# Editing a helical minibinder against an Fe2OG dioxygenase

A tryptophan in a surface loop was the landmark of this site, which also took in a strand-borne hydrophobic patch and several arginines. The target was an Fe2OG dioxygenase domain-containing protein from Pseudomonadota, and the binder was an 88-residue helical miniprotein.

Target sequence: MDLFGEIRHLKLNGGTVVYDPRPSLGLSPDLLMKRLSSELVWEQHKVRLHDTVIDQPRLSGWHGDIVHTYTTLAHNLHPEPWSPVLKQLRQRVSKLAKAPFNSMLANLYRNGADSIGWHSDNEEGLGTEPTIALISLGAERKFSLRRWDDHRSMCDIILEHGSLLIMSGMTQRYWQHAVPRTSAVTGARISLTFRQIDPVSGRSLKSVTHKEQSGTDP

Starting binder: GKEESAKILAQGVVDLAPPELKAKLAREAKEGEQDPEKREKAKKFIEEVVDVFEHVLGPDDSLSEAAYEVKENATSDELFEAFVEALR

In silico complex, binder last:
């Protein structure tokens, strides 16, 4: 049995990942889960594969400060403004991660059938060494990381209720991450991913998560 | 080996595929079985579906080793044949 609340530094070649199972968030994790479940506007986005349209296996909501640079062409969503709870949380997480976060993507995994595939947070506007902070609420889920150039070089960690994971340095360049599907989990999980997006680029607001957009080969 | 892993992966993907995707897989596999020119189209579509499971829909814990083995060692023909069998 661990001693509750030990901060862990994952050993990732070329990556920097720190896990705090019990960060001081200013509100209890149970209260956050309850309030955010009801307060956020949850949408299920879609992906297109030829003439087939597939629902993404999760719901999401997006909050942030970058609102004036919405592009004309593909249309897109403006992020929702920060609620008082989210503003407080952002301030706390920014202090813990030592980064001035201005964007948050919330994902709701309704049960173990919801998931997210292998990717890196490498959108234009994040810079070359982005700091990414991830708050997890609700059911525990496995978070998997793998090297981009050797998919057998993997690290798994269970993201506990109320925990904070901070990825920094070159992690998004050399590592991909995923939340695998599993039949072992029936409870819901909310993840809150905090990022710092360069307002001048604004392109992160319309970023399409498509394989061809990640066609910059590593 | 790689043939068994392809069968495991194909059956898993078929079982987990959303209904619209499963219907498309069945049609492409059947057409590719019946028409050599459409076989290459079907093989490409199947590889794209496996890729969608990996990068968009998320990996499945029960399929992890099979997916790795297929990616490293299986040909597109072997994968196609496994999907034909799984969709039969």
């Amino acid at each position: 049995m661990d001693l509750f609340g030990e901060i862990r530094h994952l050993k990732l070649n070329g990556g920097t990942v720190v896990y705090d199972p019990r960060p001081s968030l200013g509100l209890s994790p149970d209260l956050l889960m309850k309030r955010l479940s009801s307060e956020l506007v949850w949408e299920q986005h879609k992906v297109r594969l030829h003439d087939t349209v597939i629902d993404q296996p999760r719901l999401s909501g997006w909050h942030g400060d970058i609102v004036h640079t919405y592009t004309t062409l593909a249309h897109n969503l403006h992020p929702e403004p920060w609620s008082p709870v989210l503003k407080q949380l952002r301030q706390r997480v920014s202090k813990l991660a030592k980064a001035p976060f201005n964007s948050m993507l919330a994902n709701l995994y309704r049960n173990g059938a919801d998931s997210i595939g292998w990717h890196s947070d490498n959108e234009e506007g994040l810079g070359t060494e982005p700091t990414i902070a991830l708050i997890s609420l609700g059911a525990e889920r496995k978070f998997s990381l793998r090297r981009w150039d050797d998919h057998r070089s993997m690290c798994d960690i269970i993201l506990e209720h109320g925990s904070l994971l901070i990825m920094s340095g070159m992690t998004q360049r050399y590592w991909q991450h995923a939340v695998p599907r599993t039949s072992a989990v029936t409870g819901a999980r909310i993840s809150l991913t905090f990022r710092q997006i360069d307002p001048v680029s604004g392109r992160s607001l319309k970023s399409v998560t498509h394989k061809e957009q990640s066609g910059t080969d590593p | 080996g790689k043939e068994e892993s392809a069968k495991i992966l194909a059956q898993g993907v078929v079982d987990l595929a959303p209904p619209e995707l499963k219907a498309k897989l069945a049609r492409e596999a059947k057409e590719g079985e019946q028409d050599p020119e459409k076989r290459e189209k079907a093989k490409k579509f199947i590889e794209e579906v496996v890729d969608v499971f990996e990068h968009v829909l998320g990996p499945d814990d029960s399929l992890s080793e099979a997916a790795y083995e297929v990616k490293e060692n299986a040909t597109s023909d072997e994968l196609f044949e496994a999907f034909v069998e799984a969709l039969r």

Every structure and every effect on binding described here was predicted by computation, and none was measured.

In the starting model, binder helix 3 ran from the target's hydrophobic patch (V47, L49 and I54) to that tryptophan, W118. The binder loop that followed lay against target R181, and helix 4 faced target K142, R146, H151 and R152. Each step edited the best design so far, the incumbent, and was judged against it.

## Step 1: L16M

L16M, in helix 1, left predicted affinity about where it was, and the starting design remained the incumbent. Methionine rested against target R181 as leucine had, so either nonpolar side chain seemed adequate. Binder D60 lost its salt bridge to that arginine at no evident net cost.

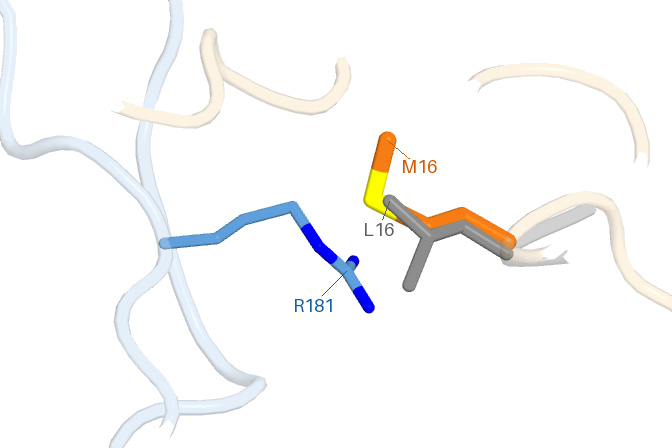
L16M beside target R181, with the old side chain in gray, the new one in orange and the target in blue. Each close-up shows one of several predicted models, with close polar atoms joined by dashes; the description keeps to bonds found in a majority of the models.

## Step 2: V49Y

With V49Y in helix 3, the design scored level with the incumbent and was set aside. Valine had only grazed target L49, whereas tyrosine reached far enough to pack against it. The added contact brought no predicted benefit.

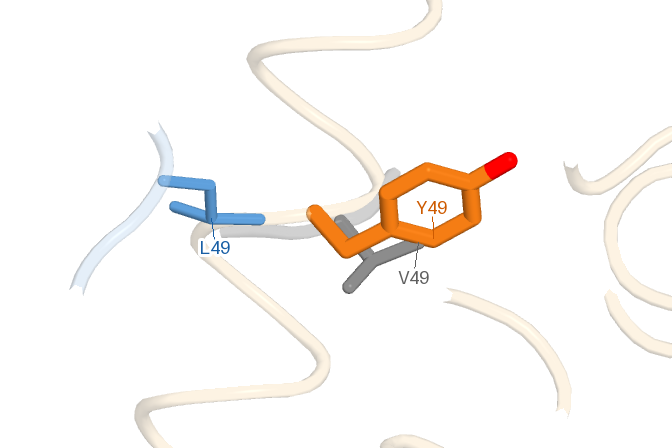
V49Y with target L49.

## Step 3: K71R

The helix 4 edit K71R was expected neither to help nor to hurt, and was not kept. Lysine had sat close to the like charge of target R146, while arginine lay against target H151 and hydrogen-bonded to it. That looked more comfortable, but it left the binder just as positive beside a basic surface.

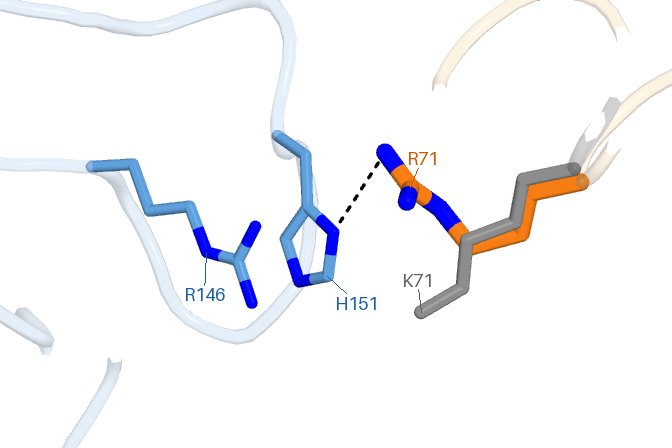
K71R with target R146 and H151.

## Step 4: E54M

Predicted affinity rose with E54M, in helix 3, and this design became the incumbent. Glutamate had leaned on target W118 and formed a salt bridge with target R146. Methionine gave up the bridge but preserved the main-chain hydrogen bond to W118.

Elsewhere, binder V49 met target L49, binder S64 hydrogen-bonded to target W118, and the backbone of binder G58 bonded to target S115. Binder P59 came away from target A178 and P180, and binder D60 lost its salt bridge. The gain may have come from this resettling more than from any contact of the methionine itself.

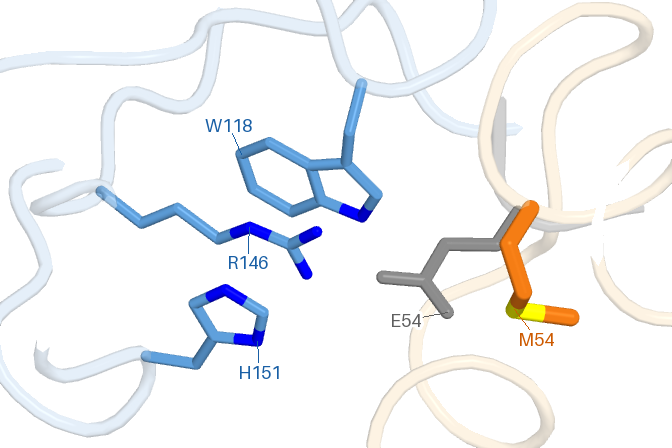
E54M with target W118, R146 and H151.

## Step 5: P59F

P59F, in the loop after helix 3, made a better predicted binder and was carried forward with M54. Both proline and phenylalanine made a main-chain hydrogen bond with target R181. The changes were nearby: binder V56 gained a main-chain bond to target G117, and the backbone of binder G58 switched from target S115 to R181. Removing proline's constraint plausibly let the loop fit the target better, since the aromatic ring had no clear packing role.

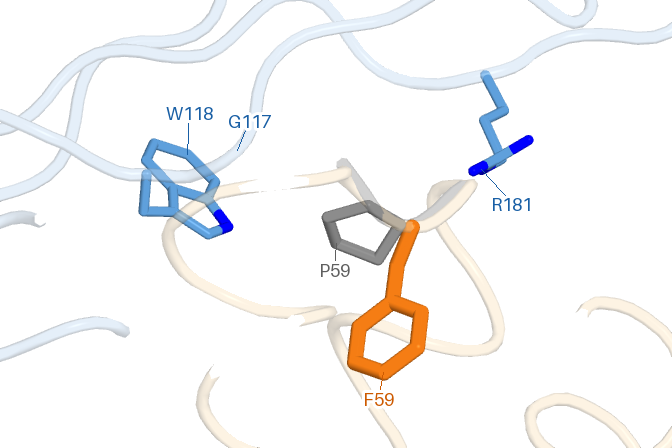
P59F with target G117, W118 and R181.

## Step 6: G58T

G58T, in the same loop, scored far below the incumbent and was dropped. Glycine had offered a backbone hydrogen bond to target R181, whereas threonine pressed against target I116, G117 and P180. The bond from binder V56 to target G117 disappeared, as did the contact of binder F45 with target L49. A side chain here probably pushed the loop out of position.

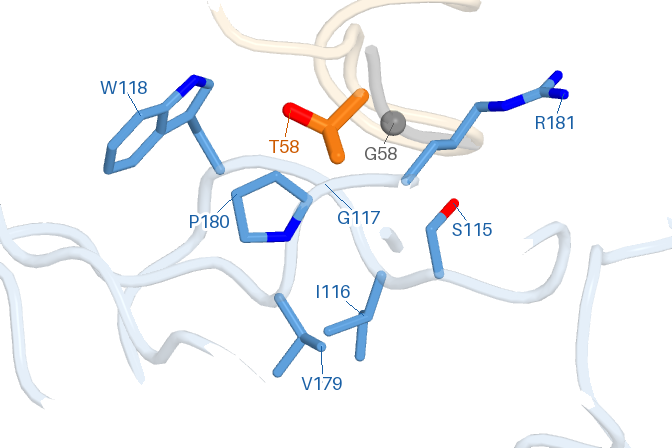
G58T with target I116, G117, P180, R181 and their neighbours.

## Step 7: G58I

Predicted affinity fell steeply with G58I, so glycine stayed. Isoleucine lay against target R181 without the backbone bond. Binder L57 and F59 gained packing, but binder L16 left target R181, and binder H55 and V56 lost their bonds to the backbone of target W118 and G117. A polar and a nonpolar branched residue had now fared alike, suggesting a problem of space or backbone geometry.

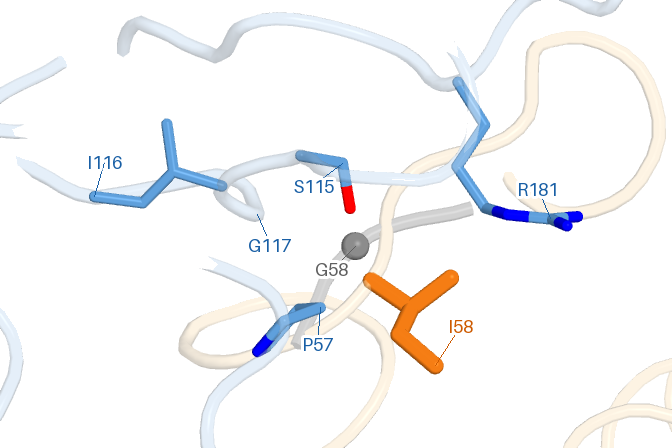
G58I with target P57, S115, I116, G117 and R181.

## Step 8: E48L

E48L, in helix 3, made no appreciable difference to predicted affinity, and the incumbent stood. Glutamate had touched and hydrogen-bonded to target H50, while leucine covered both target L49 and H50. Binder L21 and V52 gained contacts on the hydrophobic patch and binder V49 lost one. It looked like an even trade of a polar bond for nonpolar packing.

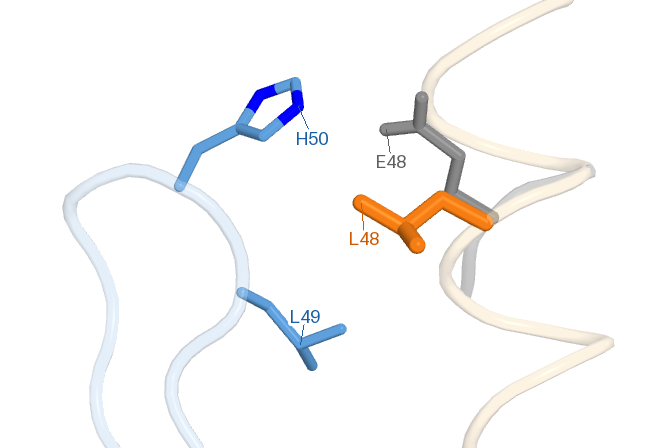
E48L with target L49 and H50.

## Step 9: L21Q, V52L, M54Q and Y68T

Together, L21Q in helix 2, V52L and M54Q in helix 3, and Y68T in helix 4 gave a poorer predicted binder, which was discarded. All four positions kept their target partners. Around them some packing was gained, but binder F45 left target L49, binder E48 stopped packing against target H50, and binder H55 lost its bond to target W118. These indirect losses may explain the fall, though no single edit could be blamed.

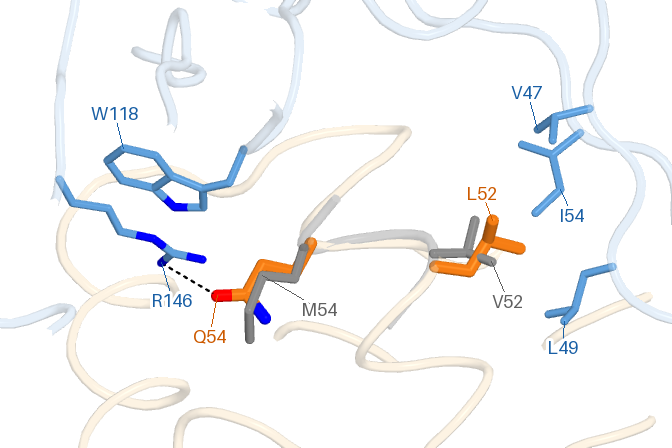
V52L and M54Q with target V47, L49, I54, W118 and R146.

## Step 10: L57A

L57A, at the end of helix 3, was expected to hurt and was not retained. Leucine had spanned target I54 and P57. Alanine kept P57 and the backbone bond to target S115 but fell short of I54. Binder F53 picked up that contact, yet binder L21 and F45 lost packing and binder H55 lost its hydrogen bond. Leucine's bulk apparently helped seat the helix.

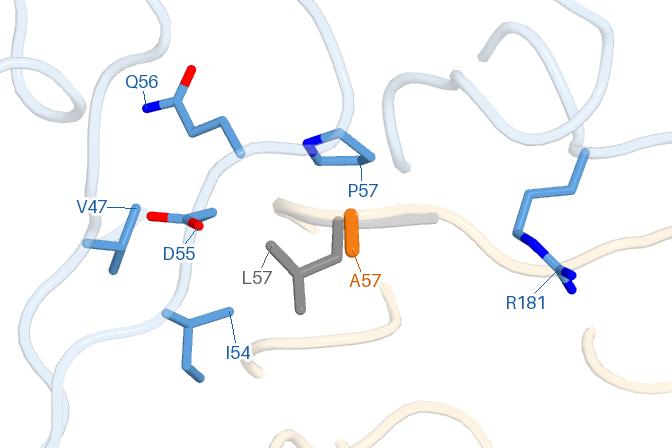
L57A with target I54, P57 and surrounding residues.

## Step 11: L16D, F45L, E48K and G58D

The combination of L16D, F45L, E48K and G58D scored far below the incumbent and went no further. The original residues had engaged target R181 from helix 1 and the loop, and target L49 and H50 from helix 3. The edited binder could not be placed reliably, so there were no new contacts to read. Losing binder G58 was a reasonable suspect, but this step did not isolate it.

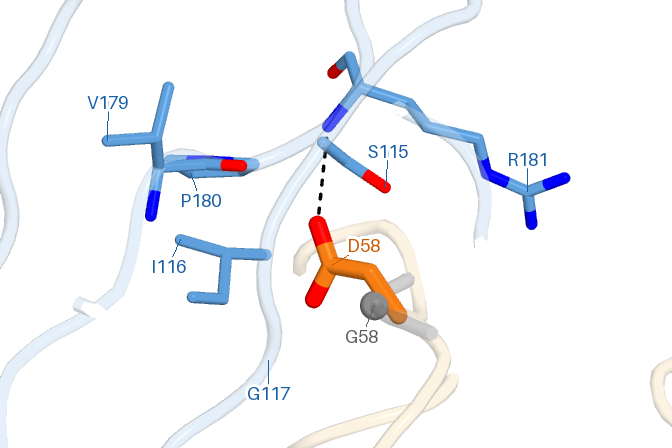
G58D with target S115, I116, G117, V179, P180 and R181.

## Step 12: K24R, F53M, L57K and Y68F

K24R, F53M, L57K and Y68F, spread over helices 2 to 4, produced a much poorer predicted binder and were rejected. Binder R24 preserved the salt bridge to target D51, binder F68 still lay on target H151 and R152, and position 53 remained marginal. Binder K57, however, only brushed the surface where leucine had packed, and binder M54 and V56 lost their main-chain bonds to target W118 and G117. A charge at this nonpolar seat was a plausible cause, although the other edits could have contributed.

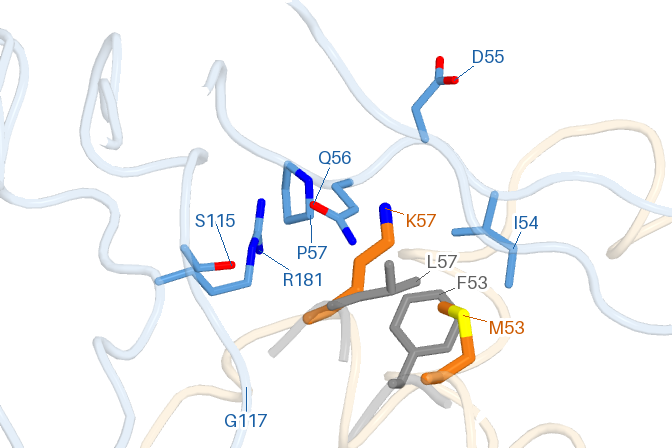
L57K and F53M with target I54, P57, S115, G117, R181 and nearby residues.

## Step 13: E20Y, F45H, D60Q and S64M

Predicted affinity fell sharply when E20Y, F45H, D60Q and S64M were made together, and none was kept. Binder Y20 in helix 2 and Q60 in the loop retained their partners, target T52 and R181. Binder H45 hardly reached target L49 and H50, which phenylalanine had covered. In helix 4, M64 exchanged serine's hydrogen bond to target W118 for packing against target W118 and P180, and binder H55 also lost its bond. Weaker coverage of the patch or the missing bonds could each have mattered.

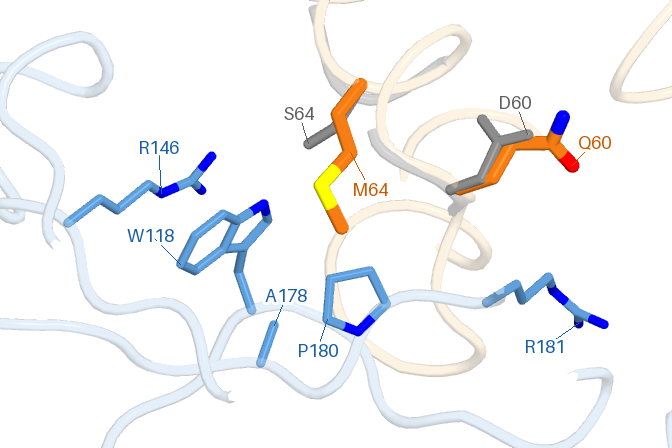
S64M and D60Q with target W118, R146, A178, P180 and R181.

## Step 14: V56I

V56I, in helix 3, scored about the same as the incumbent, so valine remained. The side chain's contacts moved from target V47 to target Q56 and Q213, while the backbone bonds to target R58 and G117 held. For these two similar residues, main-chain placement seemed to matter more than the packing partner.

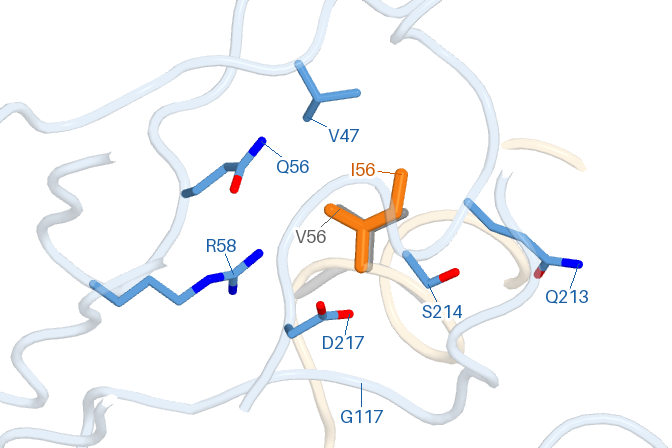
V56I with target V47, Q56, R58, G117, Q213 and nearby residues.

## Step 15: L16D

On its own, L16D scored below the incumbent and was dropped. Aspartate replaced leucine's packing against target R181 with a salt bridge. Since methionine had been tolerated, this position probably suited a nonpolar side chain lying along the arginine. An exposed ion pair often barely repays the cost of shedding water.

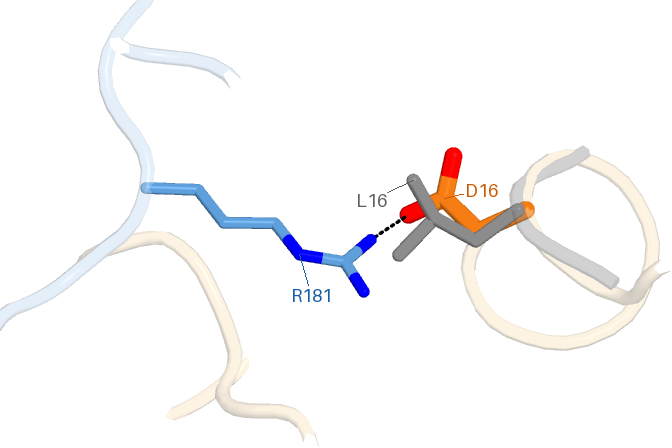
L16D with target R181.

## Step 16: E33L, E48L, M54E and S64Q

With E33L, E48L, M54E and S64Q, predicted affinity rose, and all four entered the incumbent. Position 33, in helix 2, had no stable target contact before or after. Binder L48 covered target L49 and H50, and binder L21 and V52 again gained contacts on the patch. Binder E54 recovered its salt bridge to target R146, binder Q64 maintained the hydrogen bond to target W118, and binder Y68 gained one to target R146.

E48L alone had been neutral, and removing E54 had earlier been favorable. The value of these residues may therefore have depended on their surroundings, and the gain could be assigned only to the set.

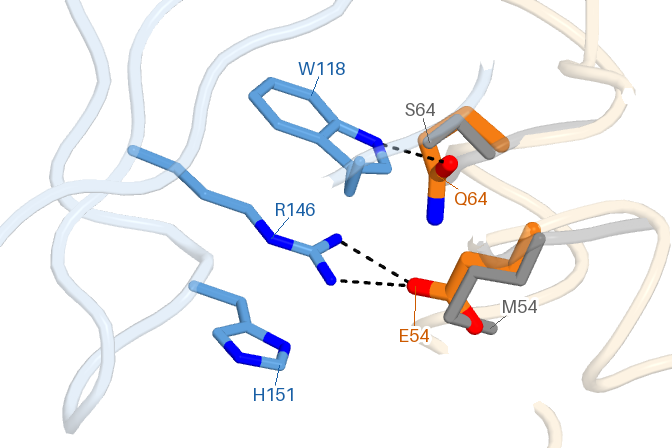
M54E and S64Q with target W118, R146 and H151.

## The final design and what the target wants

The design from step 16 was the best overall, a far better predicted binder than the start, with a confidently modelled interface. Its net edits were E33L, E48L, P59F and S64Q.

Final binder: GKEESAKILAQGVVDLAPPELKAKLAREAKEGLQDPEKREKAKKFIELVVDVFEHVLGFDDSLQEAAYEVKENATSDELFEAFVEALR

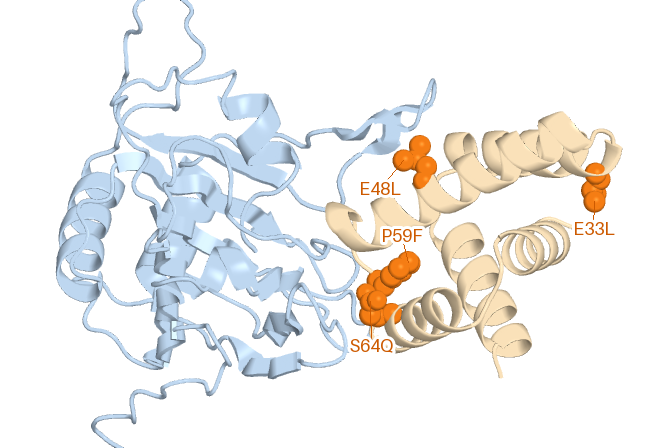
The whole final complex, with the target in pale blue, the binder in pale orange and the side chains that differ from the start as orange spheres.

The predictions favored a binder whose main chain, from positions 54 to 59, hydrogen-bonded to target R58, S115, G117, W118 and R181, supported by the side chain of binder H55. That stretch did best with glycine at 58 and phenylalanine in place of proline at 59, and it accepted valine or isoleucine at 56.

They also favored nonpolar binder side chains on either side: leucine at 57 against target I54 and P57, leucine or methionine at 16 along target R181, and L21, F45, L48 and V52 around the hydrophobic patch and target H50. The better designs had a hydrogen-bonding serine or glutamine at 64 for target W118. In the final model, binder Y68 lay on target H151 and R152, while binder D61, E54 and the group E65, E69 and E72 paired with target K142, R146 and R152 respectively, although position 54 did not always need an acid.

The predictions argued against branched side chains at binder position 58, shortening 57 or probably charging it, and placing an acid at 16. Extra contacts were a poor guide to predicted affinity, especially when they came at the expense of hydrogen bonds to the backbone of target G117 and W118.